Designing a minibinder against a DUF5133 domain-containing protein

The target is a DUF5133 domain-containing protein from Streptomycetaceae.

Target sequence: MLIAHPDVLRELVDRYTTLQARAGSGEPGPELRRRLEDTAYTLCVSTGTRTVDRALAEARRRLASAPGPAGPAVPDALSGTAAAAG

Starting binder sequence: SEEEIRRIKRVLRYFLEQYGLPEGTPEEEMAKKYVERLKKAESIEDLIKFLKFLIKKFKELAKNSSPEKAEALLMFVESFEFPLEDLEELQ

In silico complex, binder last:
């Protein structure tokens, strides 16, 4: 419970989804690639999974079972450090 | 690579700070101390030693915690074991 607050997982999923949409089907630039990679790795670590697809599925599963949103805002400390899974 | 080290450090700091710990608890004090120790890690070997230390400390805390808190702490430990495996493969 303390490890992956639902608001943290929701913010990570939303961030990854947004970054992927910005990348589109082409090659992302270096900055966008770094943010995608950082966010993906953070999701993988947060969910104990080895691929971002599995991480997203697990995060969404946990969020579907969580009480309503309304938690405190996630600090923006991750915006420059978003992780990526390799 | 140095970028992978920096990424792992950023992610570990995020988890230590994001833990959302109640003010004045032993866990909050531990997290603050661990962030400072994390800042000093400069090599893959330093990070491996740091992660092994964290895993040991959180497992000890879990042994002295309520069943619900112990379960949460042991799940948190799995999140440190993940990057530890990655770092050991880089070595």
């Amino acid at each position: 419970m303390l490890i992956a607050h639902p608001d943290v997982l929701r913010e990570l999923v939303d961030r990854y989804t947004t970054l992927q949409a910005r990348a589109g089907s082409g090659e992302p630039g270096p900055e966008l690639r770094r943010r995608l990679e950082d966010t993906a790795y953070t999701l993988c670590v947060s969910t104990g999974t080895r691929t971002v697809d599995r991480a997203l599925a697990e995060a969404r599963r946990r969020l579907a079972s969580a009480p309503g949103p309304a938690g405190p805002a996630v600090p923006d400390a991750l915006s420059g450090t978003a992780a990526a899974a390799g | 690579s140095e970028e992978e080290i920096r990424r792992i450090k950023r992610v570990l700091r995020y988890f230590l700070e994001q833990y959302g710990l109640p003010e004045g608890t032993p866990e909050e004090e531990m997290a603050k101390k661990y962030v400072e120790r994390l800042k000093k890690a400069e090599s893959i070997e330093d990070l491996i030693k740091f992660l092994k230390f964290l895993i040991k400390k959180f497992k000890e805390l879990a042994k002295n915690s309520s069943p619900e808190k112990a379960e949460a702490l042991l799940m948190f430990v799995e999140s440190f074991e993940f990057p530890l495996e990655d770092l050991e493969e880089l070595q």

All structures and binding changes described here are a computational model's predictions, not experimental observations.

Problem 1. The binder's Pro83, in helix 4, only grazes the target's Tyr41 and Val45. What does P83W do to the starting design?

Solution. Predicted affinity decreases sharply, and the model cannot place the binder reliably. There is probably too little room here for tryptophan's double ring. Pro83 stays.

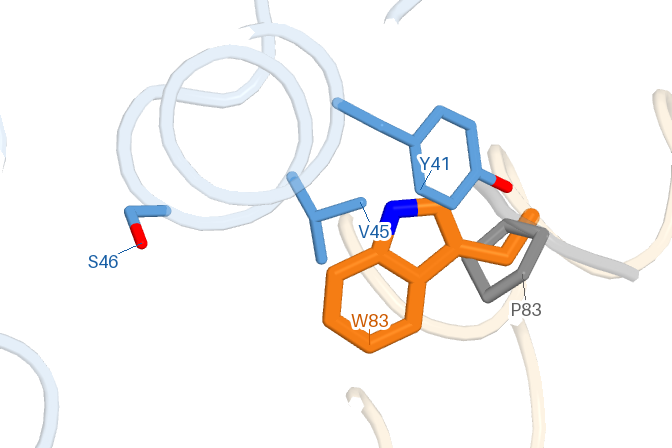
P83W near the target's Tyr41, Val45 and Ser46, overlaid on the earlier pose, with the old side chain gray, the new one orange and target residues blue. Only one of the repeated predictions is pictured each time, with dashes for its possible hydrogen bonds; only those that persist from model to model count as bonds in the text.

Problem 2. Next door in helix 4, the binder's Phe82 rests against the target's Tyr41, Cys44, Val45, Thr49 and Arg50. How does F82T fare?

Solution. There is a large decrease in predicted affinity, with no dependable bound arrangement. Threonine is likely too small and polar to cover the patch under the ring, so the starting design is retained.

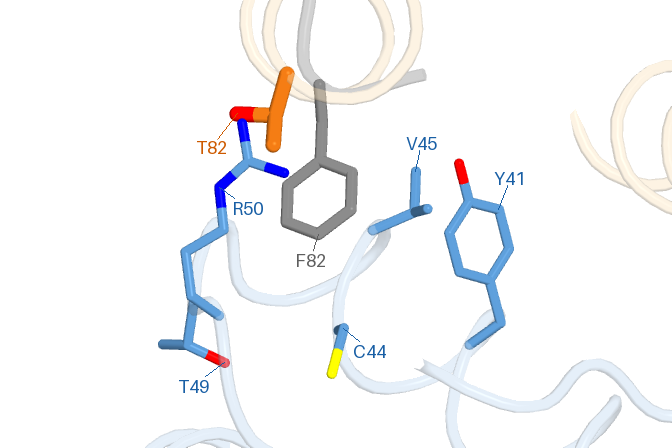
F82T on the earlier pose, with the target's Tyr41, Cys44, Val45, Thr49 and Arg50.

Problem 3. In binder helix 1, Phe15 lies against the target's Thr42, Val45 and Ser46. What follows from F15I?

Solution. Predicted affinity increases, and F15I is carried forward. Isoleucine keeps only the Val45 contact, but the binder shifts. Its Tyr19 leaves the target's Leu2 and forms a hydrogen bond to Ser46, while its Ala72 and Leu73 settle against Leu2. A smaller hydrophobic side chain may let the rest of the binder sit better.

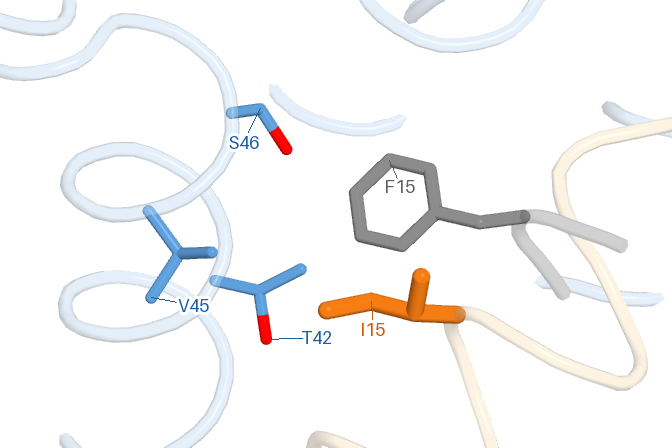
F15I beside the target's Thr42, Val45 and Ser46.

Problem 4. The binder's Ile5, in helix 1, has no lasting contact with the target. How does I5V compare with the best design so far?

Solution. The edit increases predicted affinity and is kept alongside F15I. Valine makes no steady contact either, so the contacts do not explain the gain.

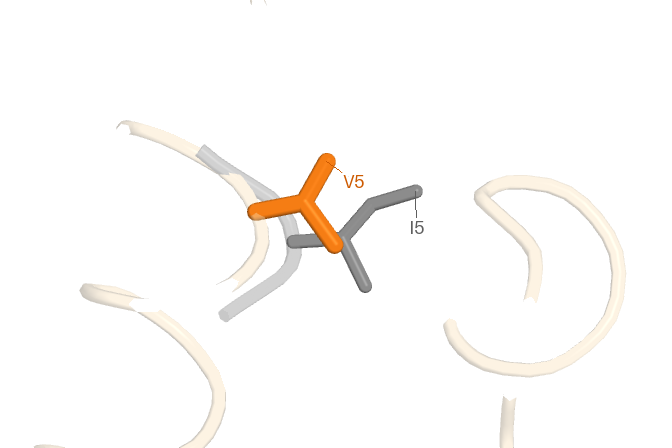
I5V, with no target residue near enough to draw.

Problem 5. Arg7 in binder helix 1 lies along the target's Glu37, Asp38 and Tyr41 and forms a salt bridge with Glu37. What happens with R7Y?

Solution. Predicted affinity decreases steeply, and the binder's placement becomes uncertain. Tyrosine offers packing surface but no positive charge, which this acidic stretch of target helix appears to favor. Arg7 remains.

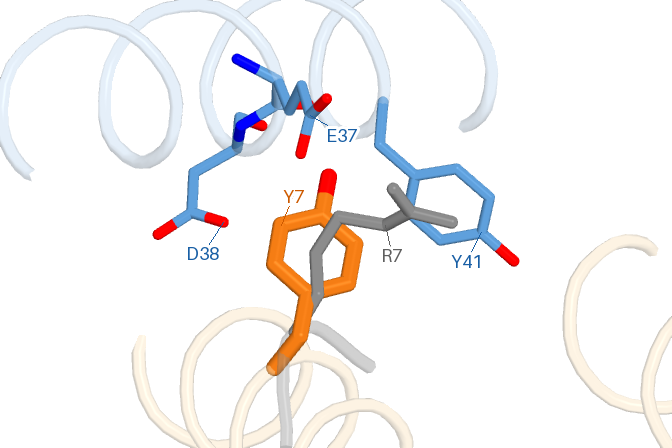
R7Y on the earlier pose, with the target's Glu37, Asp38 and Tyr41.

Problem 6. One turn along helix 1, the binder's Val11 nestles against the target's Tyr41 and Thr42. What is the effect of V11Q?

Solution. This trial greatly decreases predicted affinity and yields no trustworthy complex. Glutamine probably brings too much length and polarity to a close contact that suits a compact hydrophobic group. The edit is dropped.

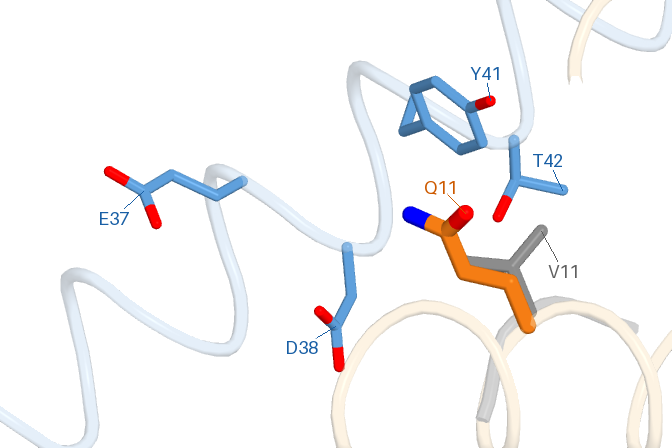
V11Q on the earlier pose, with the target's Glu37, Asp38, Tyr41 and Thr42.

Problem 7. The binder's Arg10, in helix 1, forms a salt bridge with the target's Asp38 but also presses against the like-charged Arg34. How does the charge reversal R10E turn out?

Solution. Predicted affinity decreases by a wide margin, and the model finds no convincing way to dock the binder. Glutamate could in principle pair with Arg34, but turning attraction to Asp38 into repulsion seems to matter more. Arg10 is retained.

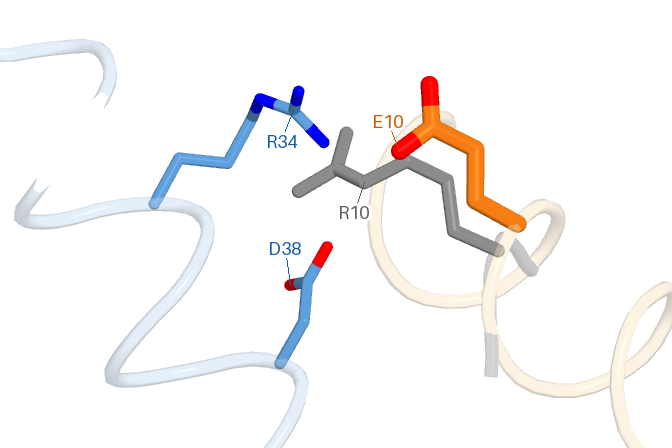
R10E on the earlier pose, with the target's Arg34 and Asp38.

Problem 8. Glu78 sits in binder helix 4 without any steady target contact. What does E78P do?

Solution. Predicted affinity increases, so E78P joins F15I and I5V in the best design so far. The proline only brushes the target's Met1 and Leu2, but the binder moves, bringing its Tyr19 and Met75 against the target's Ala4. Proline often disrupts a helix, yet here its backbone constraint, or the removal of a charge, may help the binder meet the target's N-terminal loop.

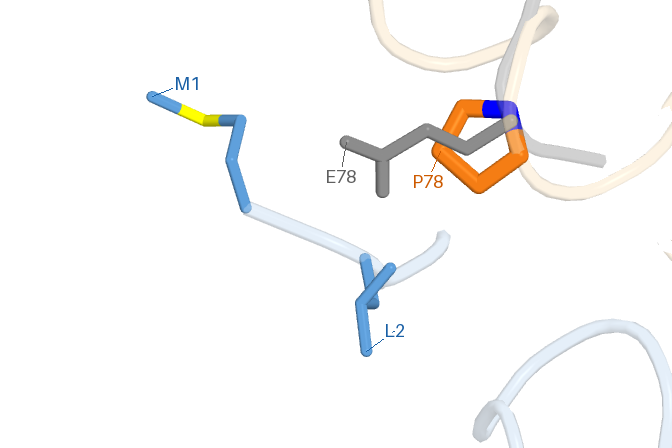
E78P near the target's Met1 and Leu2, with the old binder overlaid on the new pose.

Problem 9. The binder's Phe82 now touches the target's Gly48 as well as Tyr41, Cys44, Val45, Thr49 and Arg50. What comes of F82L?

Solution. The result is a large decrease in predicted affinity, and Phe82 stays. Leucine reaches only Tyr41, Cys44 and Arg50. As the binder shifts, its Val11 and Ile15 meet the target's Val45, and its Ser79 hydrogen-bonds to that residue's backbone. However, the binder's Arg10, Tyr14 and Tyr19 lose their packing against the target's Arg34, Leu12 and Val8, respectively. Hydrophobicity alone seems insufficient at position 82, where the broad, flat ring probably matters.

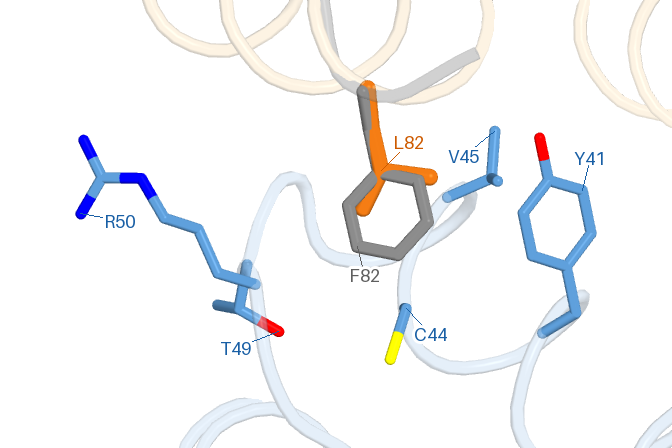
F82L among the target's Tyr41, Cys44, Val45, Thr49 and Arg50, with the old binder on the new pose.

Problem 10. Asp86 in binder helix 4 makes a hydrogen bond to the target's Tyr41 and a salt bridge with Arg50. How does D86I fare?

Solution. Predicted affinity decreases markedly, leaving no reliable binding geometry. Isoleucine can make neither polar interaction, which likely accounts for the loss. The edit is set aside.

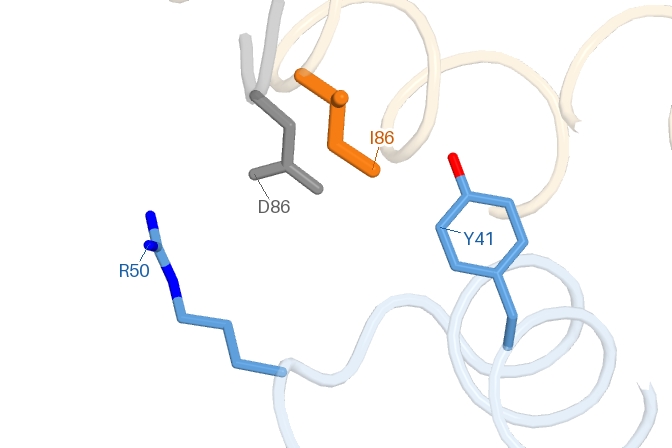
D86I beside the target's Tyr41 and Arg50.

Problem 11. The binder's Asp86 therefore still links the target's Tyr41 and Arg50. What about D86S, which puts a small polar side chain there?

Solution. Again predicted affinity decreases greatly, and the complex is poorly defined. Serine can form hydrogen bonds, but it is shorter and uncharged. Both substitutions suggest that the carboxylate is what counts, and Asp86 is kept.

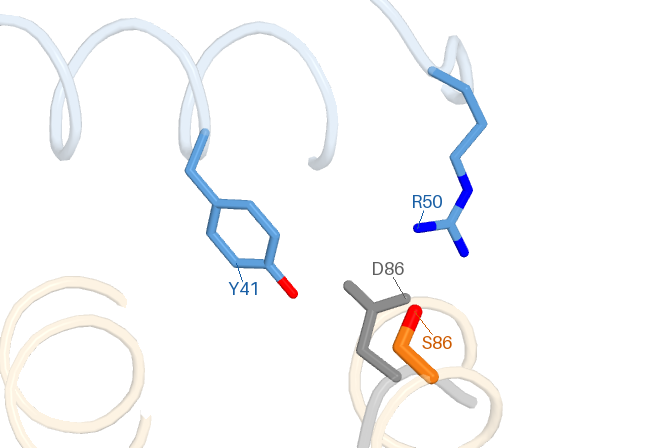
D86S on the earlier pose, with the target's Tyr41 and Arg50.

Problem 12. The binder's Arg13, in helix 1, makes no consistent contact with the target. What does R13K change?

Solution. Predicted affinity is essentially unchanged. Lysine preserves the charge and likewise finds no steady partner, so the interface probably notices little. The best design so far keeps Arg13.

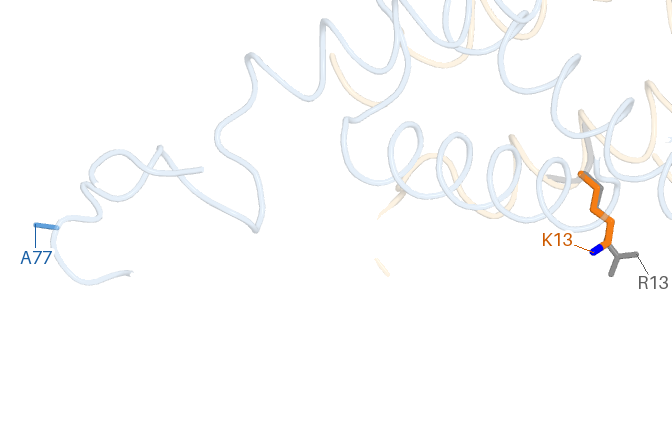
R13K with the target's Ala77.

Problem 13. From a binder loop, Tyr19 leans on the target's Ala4 and Val8 and hydrogen-bonds to Ser46. What happens with Y19Q?

Solution. A steep decrease in predicted affinity rules the edit out. Glutamine merely skims the target's Leu2, Asp76 and Leu78. In the shifted complex, the binder's Phe76 meets Leu2, while its Met75 loses the target's Ala4. Tyrosine's pairing of a ring for packing with a hydroxyl for hydrogen bonding likely holds this end of the interface in place.

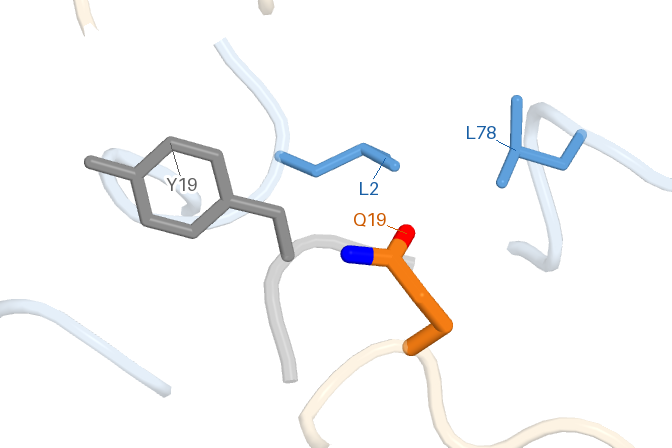
Y19Q near the target's Leu2 and Leu78, with the old binder on the new pose.

Problem 14. The target patch under the binder's Phe82 includes the positive Arg50 along with Tyr41, Cys44 and Val45. How does F82E compare?

Solution. Predicted affinity decreases heavily, and no credible placement emerges. Any attraction to Arg50 is presumably outweighed by losing the ring and putting a charge against nonpolar surface. Phe82 remains.

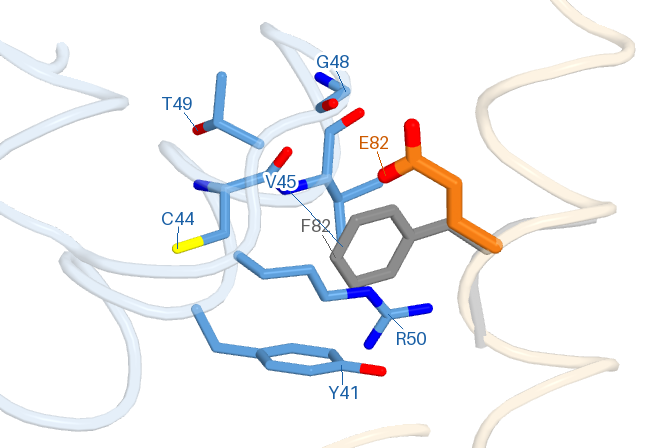
F82E on the earlier pose, with the target's Tyr41, Cys44, Val45, Gly48, Thr49 and Arg50.

Problem 15. The binder's loop residue Tyr19 still contacts the target's Ala4, Val8 and Ser46. What is the effect of Y19R?

Solution. The edit strongly decreases predicted affinity and is not kept. Arginine forms a salt bridge with the target's Asp7, and the binder shifts so that its Gln18 meets the target's Val8 and its Met75 leaves Ala4. A new charge pair apparently cannot repay the loss of tyrosine's packing and hydrogen bond.

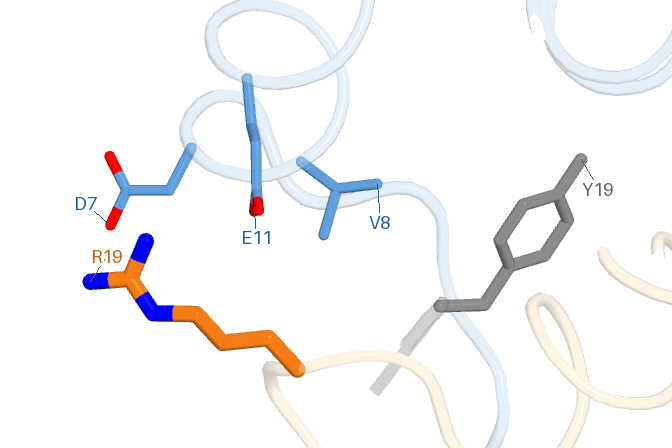
Y19R near the target's Asp7, Val8 and Glu11, with the old binder on the new pose.

Problem 16. The binder's Phe82 spans Tyr41, Cys44 and Val45 in a target helix and Gly48 to Arg50 in the following loop. What does F82N do?

Solution. Predicted affinity decreases sharply, and the model is unsure where the binder sits. Asparagine's amide is flat, but probably too small and polar to stand in for the ring. The edit is discarded.

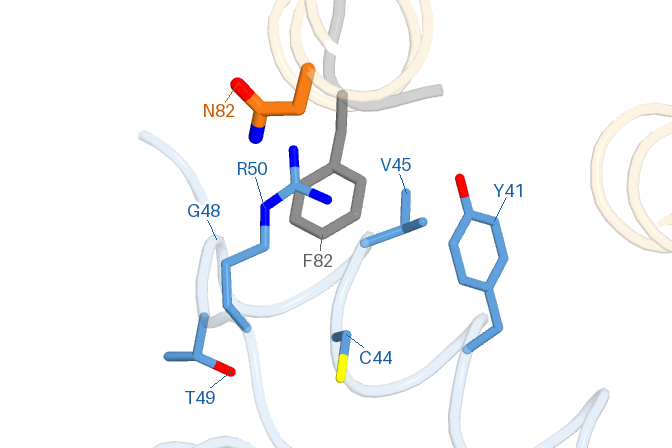
F82N on the earlier pose, with the target's Tyr41, Cys44, Val45, Gly48, Thr49 and Arg50.

Problem 17. With the binder's Phe82 on that same junction of helix and loop, how does F82S turn out?

Solution. It brings another large decrease in predicted affinity, without a well-defined complex. Serine would likely leave most of the patch uncovered, so Phe82 stays.

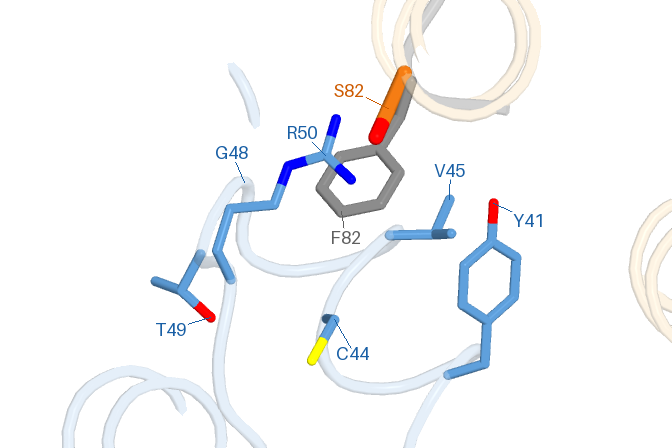
F82S on the earlier pose, with the target's Tyr41, Cys44, Val45, Gly48, Thr49 and Arg50.

Problem 18. F82R puts a long side chain with a flat, charged tip where the binder's Phe82 meets the target's Tyr41, Arg50 and their neighbors. What follows?

Solution. Predicted affinity decreases greatly, and the edit is rejected. The binder adopts a different pose, in which its Arg82 has no lasting target contact. Loss of the ring is again the likely cause, perhaps compounded by repulsion from the target's Arg50.

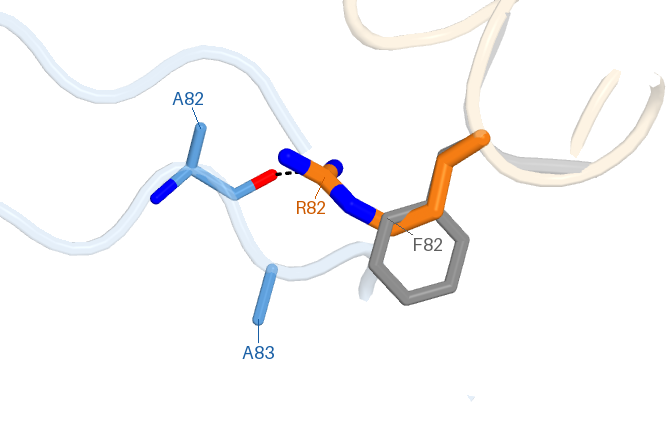
F82R with the target's Ala82 and Ala83, the old binder overlaid on the new pose.

The best design overall is I5V + F15I + E78P. Its predicted affinity is far higher than that of the start, and its interface is modelled with confidence.

Final binder sequence: SEEEVRRIKRVLRYILEQYGLPEGTPEEEMAKKYVERLKKAESIEDLIKFLKFLIKKFKELAKNSSPEKAEALLMFVPSFEFPLEDLEELQ

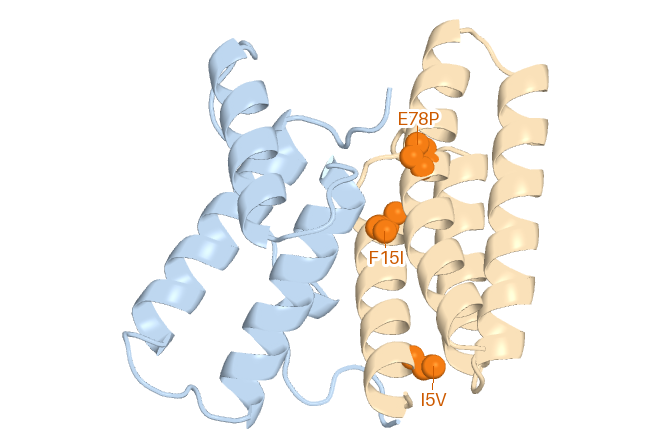
The final complex, with the target pale blue, the binder pale orange and the side chains changed by I5V + F15I + E78P as orange spheres.

The predictions favor a binder that meets the target around Tyr41 with helices 1 and 4. In helix 4, they favor phenylalanine at position 82, covering the target's Tyr41, Cys44, Val45 and Gly48 to Arg50. Aliphatic, polar and charged replacements all fare far worse. Beside it, position 86 calls for a carboxylate that reaches Tyr41 and Arg50. In helix 1, the predictions favor positive side chains at positions 7 and 10, facing the target's Glu37 and Asp38, and a compact hydrophobic one at 11. In the following loop, they favor tyrosine at 19, which joins the target's Ala4 and Val8 to Ser46. The binder's Ile8, Tyr14, Met75 and Glu85 also make contacts, but no trial tests them.

Around this core, predicted affinity benefits from isoleucine at 15 and proline at 78, apparently through how the binder sits, and from valine at 5 for reasons the contacts do not reveal. The predictions argue against tryptophan's bulk at 83, a longer polar side chain at 11, removing or reversing the charges at 7, 10 and 86, and giving up the aromatic rings at 19 and 82.